User: The target is a UBA domain-containing protein from Spermatophyta.

Target sequence: MVTPLLSHPTLFLSRSNEPPKQLYASQLSRLQEMGFFDTQENVIALITTSGNVHAAVERLLGNSDQ

Starting antibody Fv, numbered sequentially along each chain: VH: QVQLQQPGAELVKPGASVRLSCKASGYTLTSYSFYWVRQRPGQGLQSIGGINTESGTTNFNERFKTKATLTVDKSSSIAYLQLNSLTSEDSAVYYCTRGGFGRRGSAADYWGQGTLVTVSA VL: DIQMTQTTSSLSASLGDRVTISCRASQDIYKLLNWYQQKPDGTVKLLIYYASRLQSGVSSRFSGSGSGTDYSLTIKNLEQEDIATYFCQQIDRLPRTFGGGTKLEIK

Expert: Every structure and binding outcome here is computed, and none is measured.

User: The first candidate is HC F101Y/HC G105Q/LC Y50M. HC F101 packs on target F37, HC G105 grazes target M34, G35 and F36, and LC Y50 hydrogen-bonds to target E58 and lies against it and L61. What's the likely effect?

Expert: Likely a loss in binding. HC Y101 finds no steady contact, and HC Q105 brushes target F36 and L61. LC M50 packs on target V57, E58 and L61 but lacks the hydrogen bond. Losing that bond and the F37 packing may explain the decline.

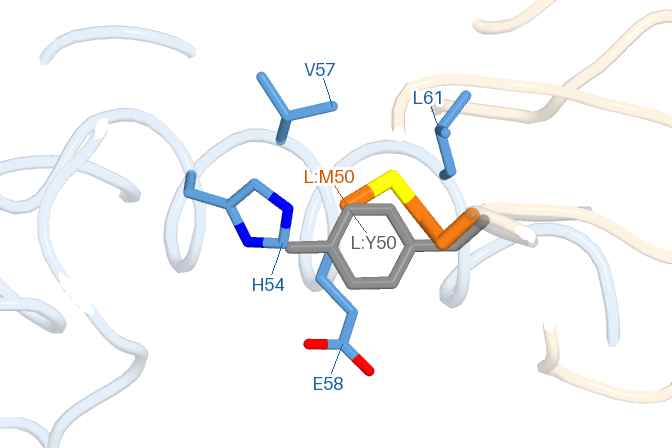
LC Y50M near target H54, V57, E58 and L61, with the old binder overlaid on the new pose (old side chain gray, new orange, target blue). Throughout, dashed lines are the polar contacts of just the one model drawn; some don't hold up in repeat predictions, and the text doesn't count them.

User: HC R103 forms a salt bridge with target E41, and HC A108 has no steady contact. LC D92 pairs with target R30 through charge and a backbone hydrogen bond, and also bonds to H54. Verdict on HC R103Y/HC A108Q/LC D92Q?

Expert: Predicted to be severely detrimental, with no reliable pose. Neutral side chains replace two salt-bridging ones, a plausible cause.

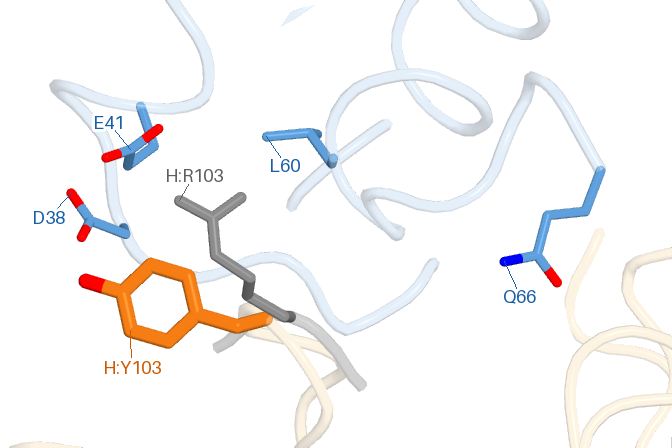
HC R103Y with target D38, E41, L60 and Q66.

User: HC S33 rests on target F37. If built, would HC S33F/LC Y50I/LC D92N, which also alters the partners of target E58 and R30, beat the incumbent?

Expert: Probably not; it would fall short. HC F33 still packs on target F37, but LC I50 holds only L61. LC N92 hydrogen-bonds to target R30 and H54 without the salt bridge, suggesting that an amide may not make up for the charge.

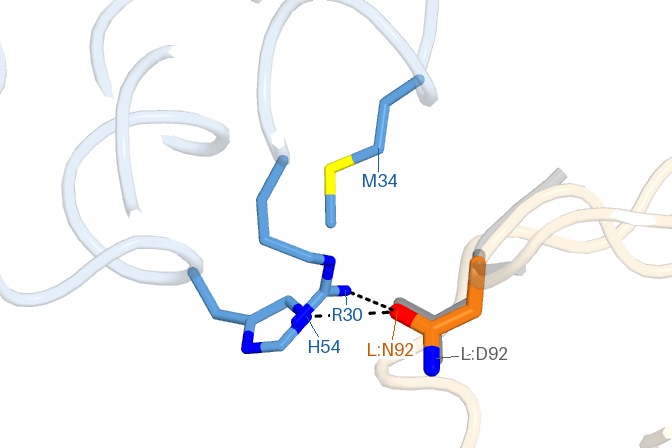
LC D92N with target R30, M34 and H54.

User: HC T53 has no steady contact, HC G100 skims target G35, and HC R103 pairs with target E41. Should we expect HC T53H/HC G100E/HC R103T to improve the binder?

Expert: No, expect a decline. Neither HC H53 nor HC E100 engages, and HC T103 only grazes target F36, L61 and S64. Swapping a positive charge for a negative one probably suits this acidic patch poorly.

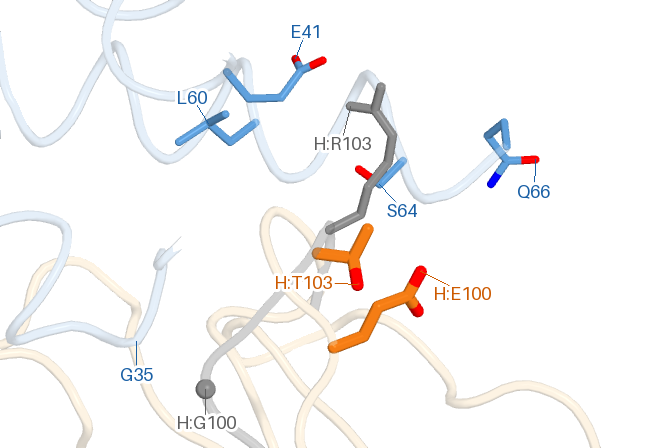
HC R103T/HC G100E with target G35, E41, L60, S64 and Q66.

User: HC F101 lies on target F37, HC G105 skims M34 through F36, and framework LC Y49 makes no steady contact. Is HC F101T/HC G105L/LC Y49G a weaker or stronger partner?

Expert: Apparently neither, as modelled, so the incumbent stays. HC T101 merely brushes target G35, HC S33 loses F37, and LC G49 remains unengaged. However, HC L105 packs on target M34 and F36, and LC K31 gains a salt bridge with E58. These changes may cancel.

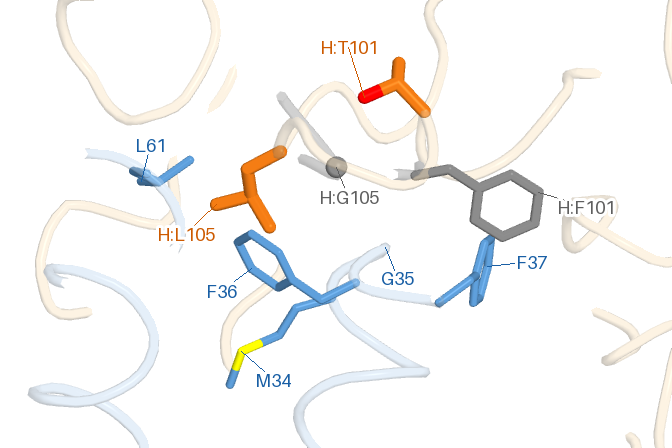
HC G105L/HC F101T with target M34, G35, F36, F37 and L61.

User: HC G102 grazes target F36, LC Y30 packs on target H54, and LC L94 on target E33. What does HC G102I/LC Y30M/LC L94V do to predicted binding?

Expert: Decline. LC M30 and LC V94 keep the same partners, so the contacts explain little. HC I102 presses on target D38, where a hydrophobic group may sit badly against the charge.

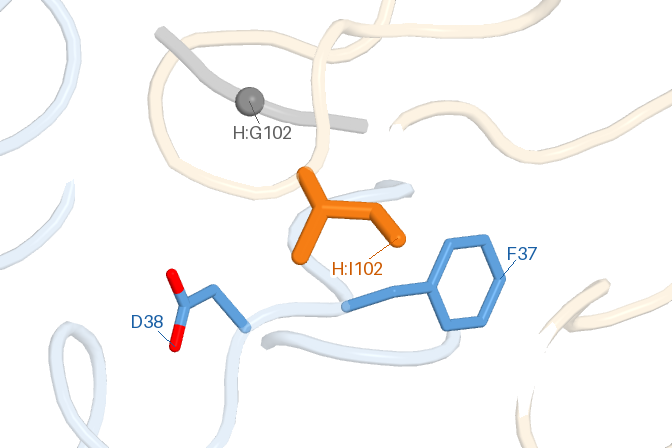
HC G102I with target F37 and D38.

User: LC R53 packs on target L61 and hydrogen-bonds to its backbone, LC L54 has no steady contact, and HC F101 meets target F37. What's the likely effect of HC F101L/LC R53D/LC L54Y?

Expert: Likely a large loss, and the complex cannot be modelled with confidence. Aspartate cannot donate arginine's side-chain hydrogen bonds and might repel target E58, though its role isn't isolated.

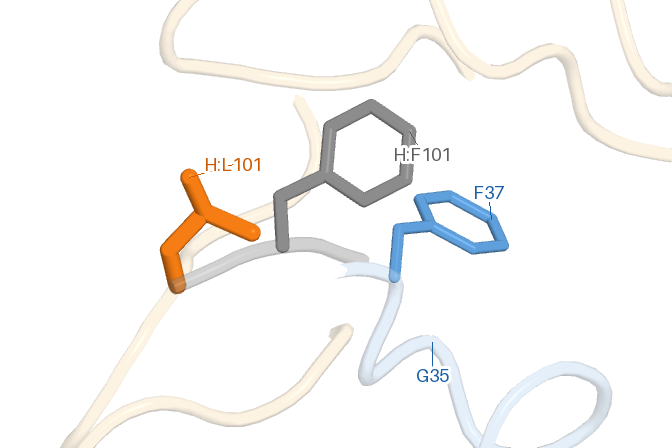
HC F101L with target G35 and F37.

User: Verdict on HC R103V/LC Y30R/LC L54R? It replaces the partners of target E41 and H54, plus the unengaged LC L54.

Expert: Strongly detrimental in the prediction, leaving no trustworthy pose. The bridge to target E41 is again impossible, and LC R30 may bring unwelcome positive charge toward the target's own R30.

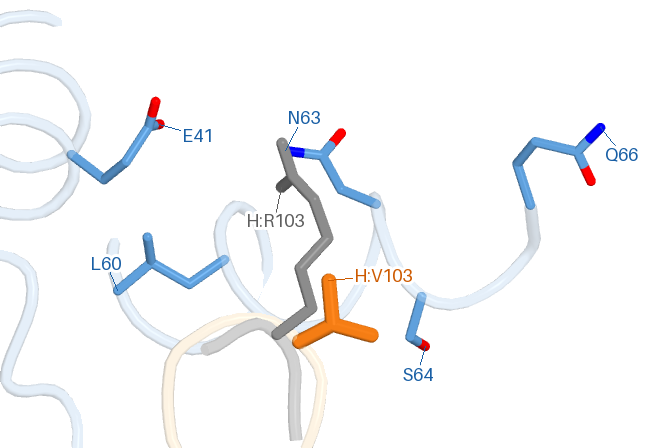
HC R103V with target E41, L60, N63, S64 and Q66.

User: Would HC G100L/HC F101I/LC Y50W outdo the incumbent? The old residues graze target G35, pack on F37, and hold E58 and L61, respectively.

Expert: Probably not; it is predicted to bind less well. HC L100 still only skims target G35, while HC I101 packs on F37 and D38. LC W50 keeps its packing but loses the bond to target E58, and LC R53 loses its bond to L61. The larger ring may disturb both.

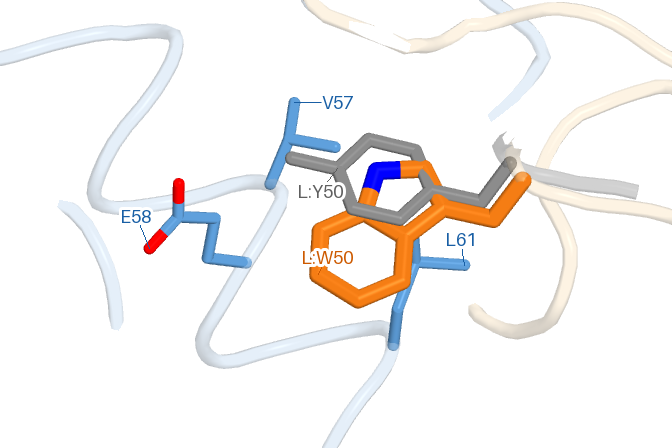
LC Y50W with target V57, E58 and L61.

User: HC G100 brushes target G35, while LC Y49 and LC L54 have no steady contacts. Should we expect improvement from HC G100Q/LC Y49N/LC L54N?

Expert: No, expect weaker binding. HC Q100 grazes target G35, LC N49 grazes L61, and LC N54 stays unengaged. The contacts don't explain this; the loop may need glycine's flexibility at HC 100.

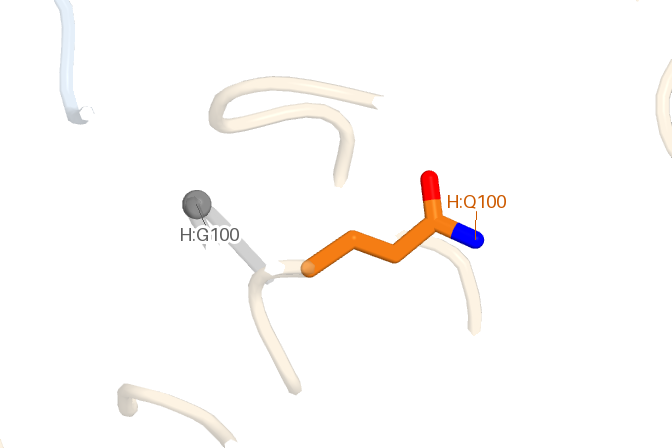
HC G100Q, with the old binder overlaid on the new pose and no target residue near enough to draw.

User: HC G100T/HC F101I/LC Y50H revisits the residues facing target G35, F37, and E58 with L61. Weaker or stronger?

Expert: Weaker, the prediction suggests. HC T100 skims target G35, HC I101 packs on F37, and HC S106 gains a backbone bond with M34. LC H50 keeps the hydrogen bond to target E58 but packs only on L61. Tyrosine's combination of packing and bonding may matter, though HC G100 is also gone.

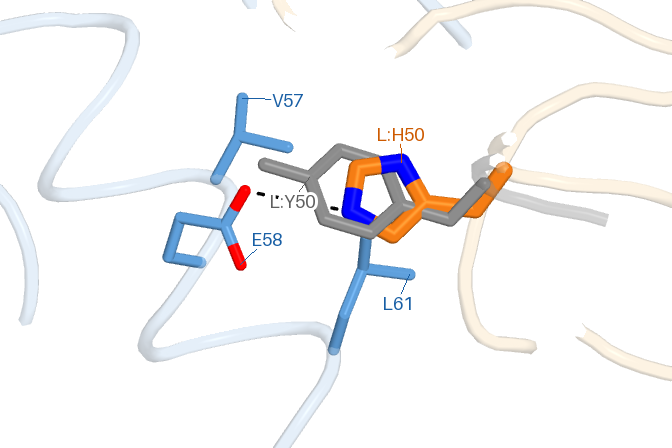
LC Y50H with target V57, E58 and L61.

User: HC S33 and HC F101 both pack on target F37, and HC E54 has no steady contact. A verdict on the predicted consequence of HC S33G/HC E54D/HC F101Y?

Expert: Improvement. This becomes the incumbent. HC G33 only brushes target F37, and HC D54 remains unengaged. HC Y101 packs on target G35, F36 and L61 and bonds backbone to backbone with G35, while LC K31 gains a salt bridge with E58. The same tyrosine found no steady contact in the first candidate, so its fit probably depends on neighbors, perhaps the glycine at HC 105 or HC 33.

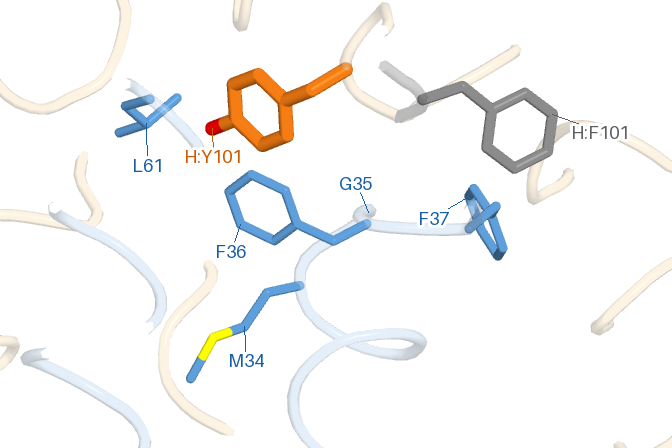
HC F101Y with target M34, G35, F36, F37 and L61.

User: HC Y35 grazes target Q32, E33 and F37. LC R93 packs on target R30 despite their like charges, and LC L94 packs on target E33. What's the likely effect of HC Y35E/LC R93Y/LC L94I on the new incumbent?

Expert: Likely a drop in binding. LC Y93 packs on and hydrogen-bonds to target R30, LC I94 keeps E33, and HC S106 gains a backbone bond with M34. But HC E35 has no steady contact, the pose shifts, and HC Y101 loses its packing. Repulsion between HC E35 and target E33 might drive that shift.

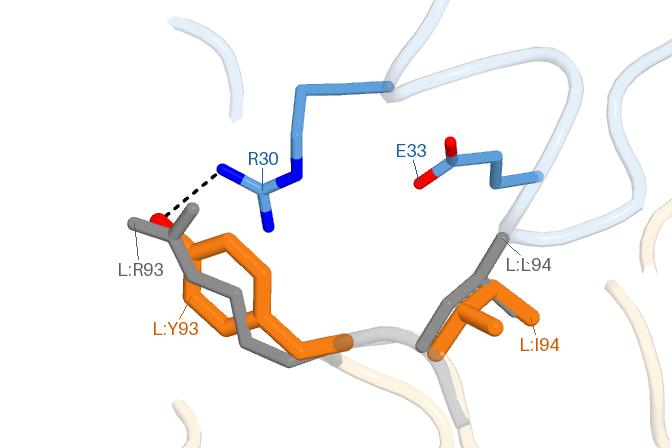
LC R93Y/LC L94I with target R30 and E33.

User: HC G33 skims target F37, and neither HC S55 nor HC A108 makes steady contact. Verdict on HC G33I/HC S55T/HC A108K?

Expert: Predicted to be beneficial, so all three substitutions carry forward. HC I33 packs on target F37, and HC Y35 gains a hydrogen bond to the backbone of target E33. HC T55 and HC K108 remain unengaged. A branched hydrocarbon against the aromatic ring is a plausible cause, though it isn't tested alone.

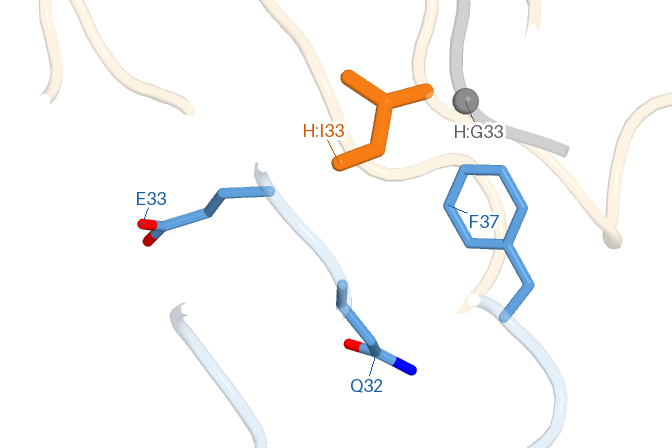
HC G33I with target Q32, E33 and F37.

User: HC N52 brushes target Q32, and LC I91 brushes target M34. LC Y50 now packs on target V57, E58 and L61, still bonding to E58. Would HC N52H/LC Y50L/LC I91V beat the incumbent?

Expert: Probably not; it is predicted to fall far short, with no dependable pose. Leucine lacks both tyrosine's ring and its hydroxyl, which may contribute.

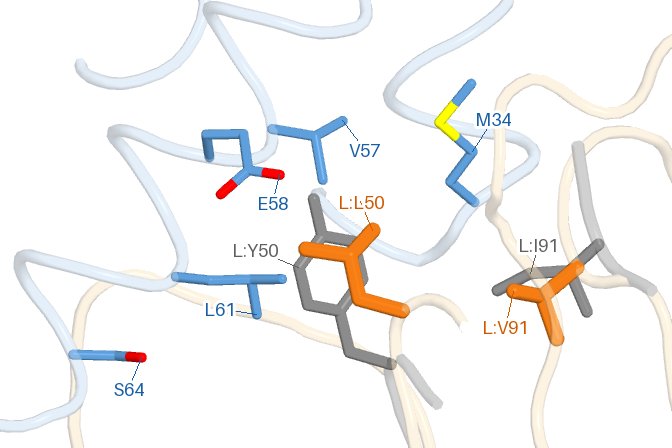
LC Y50L/LC I91V with target M34, V57, E58, L61 and S64.

User: LC L32 packs on target M34, LC Y50 holds the helix around target E58, and LC R96 hydrogen-bonds to the backbone of target E33 and M34. Should we expect LC L32Y/LC Y50W/LC R96V to help?

Expert: No, expect a steep decline; the pose becomes uncertain. Valine cannot make arginine's side-chain bonds, and two larger rings may crowd the interface.

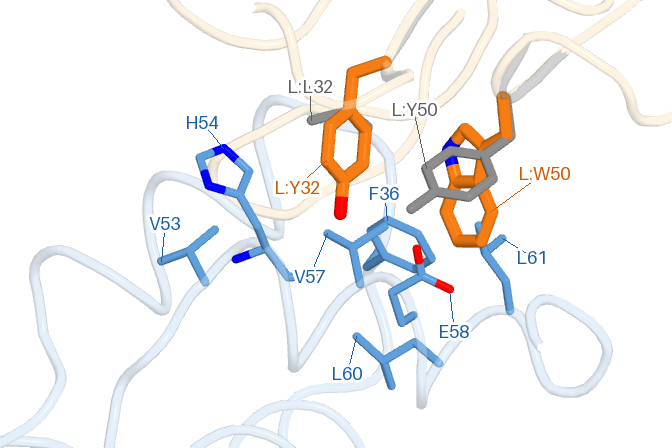
LC Y50W/LC L32Y overlaid on the earlier design's pose, with target F36, V53, H54, V57, E58, L60 and L61.

User: Which design comes out best, and what does this target want?

Expert: The best carries HC S33I/HC E54D/HC S55T/HC F101Y/HC A108K. Its interface is confidently modelled, and its predicted binding is far better than the starting design's.

Final sequence: VH: QVQLQQPGAELVKPGASVRLSCKASGYTLTSYIFYWVRQRPGQGLQSIGGINTDTGTTNFNERFKTKATLTVDKSSSIAYLQLNSLTSEDSAVYYCTRGGYGRRGSAKDYWGQGTLVTVSA VL: DIQMTQTTSSLSASLGDRVTISCRASQDIYKLLNWYQQKPDGTVKLLIYYASRLQSGVSSRFSGSGSGTDYSLTIKNLEQEDIATYFCQQIDRLPRTFGGGTKLEIK

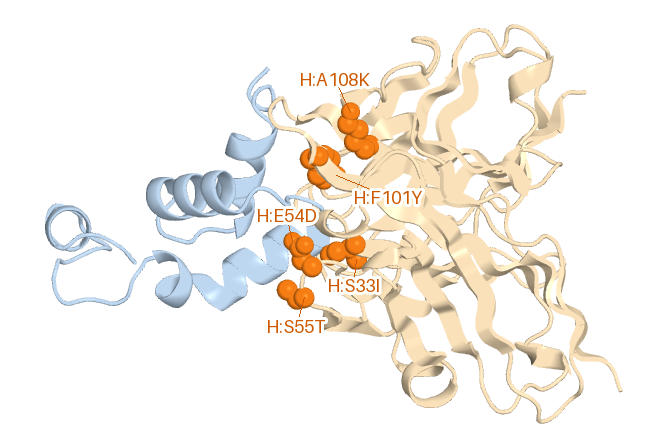
The whole final complex, target pale blue and binder pale orange, with side chains that differ from the start as orange spheres.

The predictions favor hydrophobic and aromatic cover for the target's M34 to F37 stretch: LC L32 on M34, HC Y101 on G35 and F36, and HC Y32 and HC I33 on F37. Nearby target backbone takes hydrogen bonds from HC Y35 and LC R96. On the target's helix, LC Y50 supplies both packing and a bond to E58, flanked by LC Y30 on H54 and LC R53 on L61. Opposite charges complete the interface: HC R103 with target D38 and E41, LC K31 with target E58, and LC D92 with target R30.

They argue against neutralizing HC R103 or LC D92, replacing LC Y50 or HC G100, and placing acids near the target's acidic residues. Because substitutions always come in groups, each single-position preference remains an inference.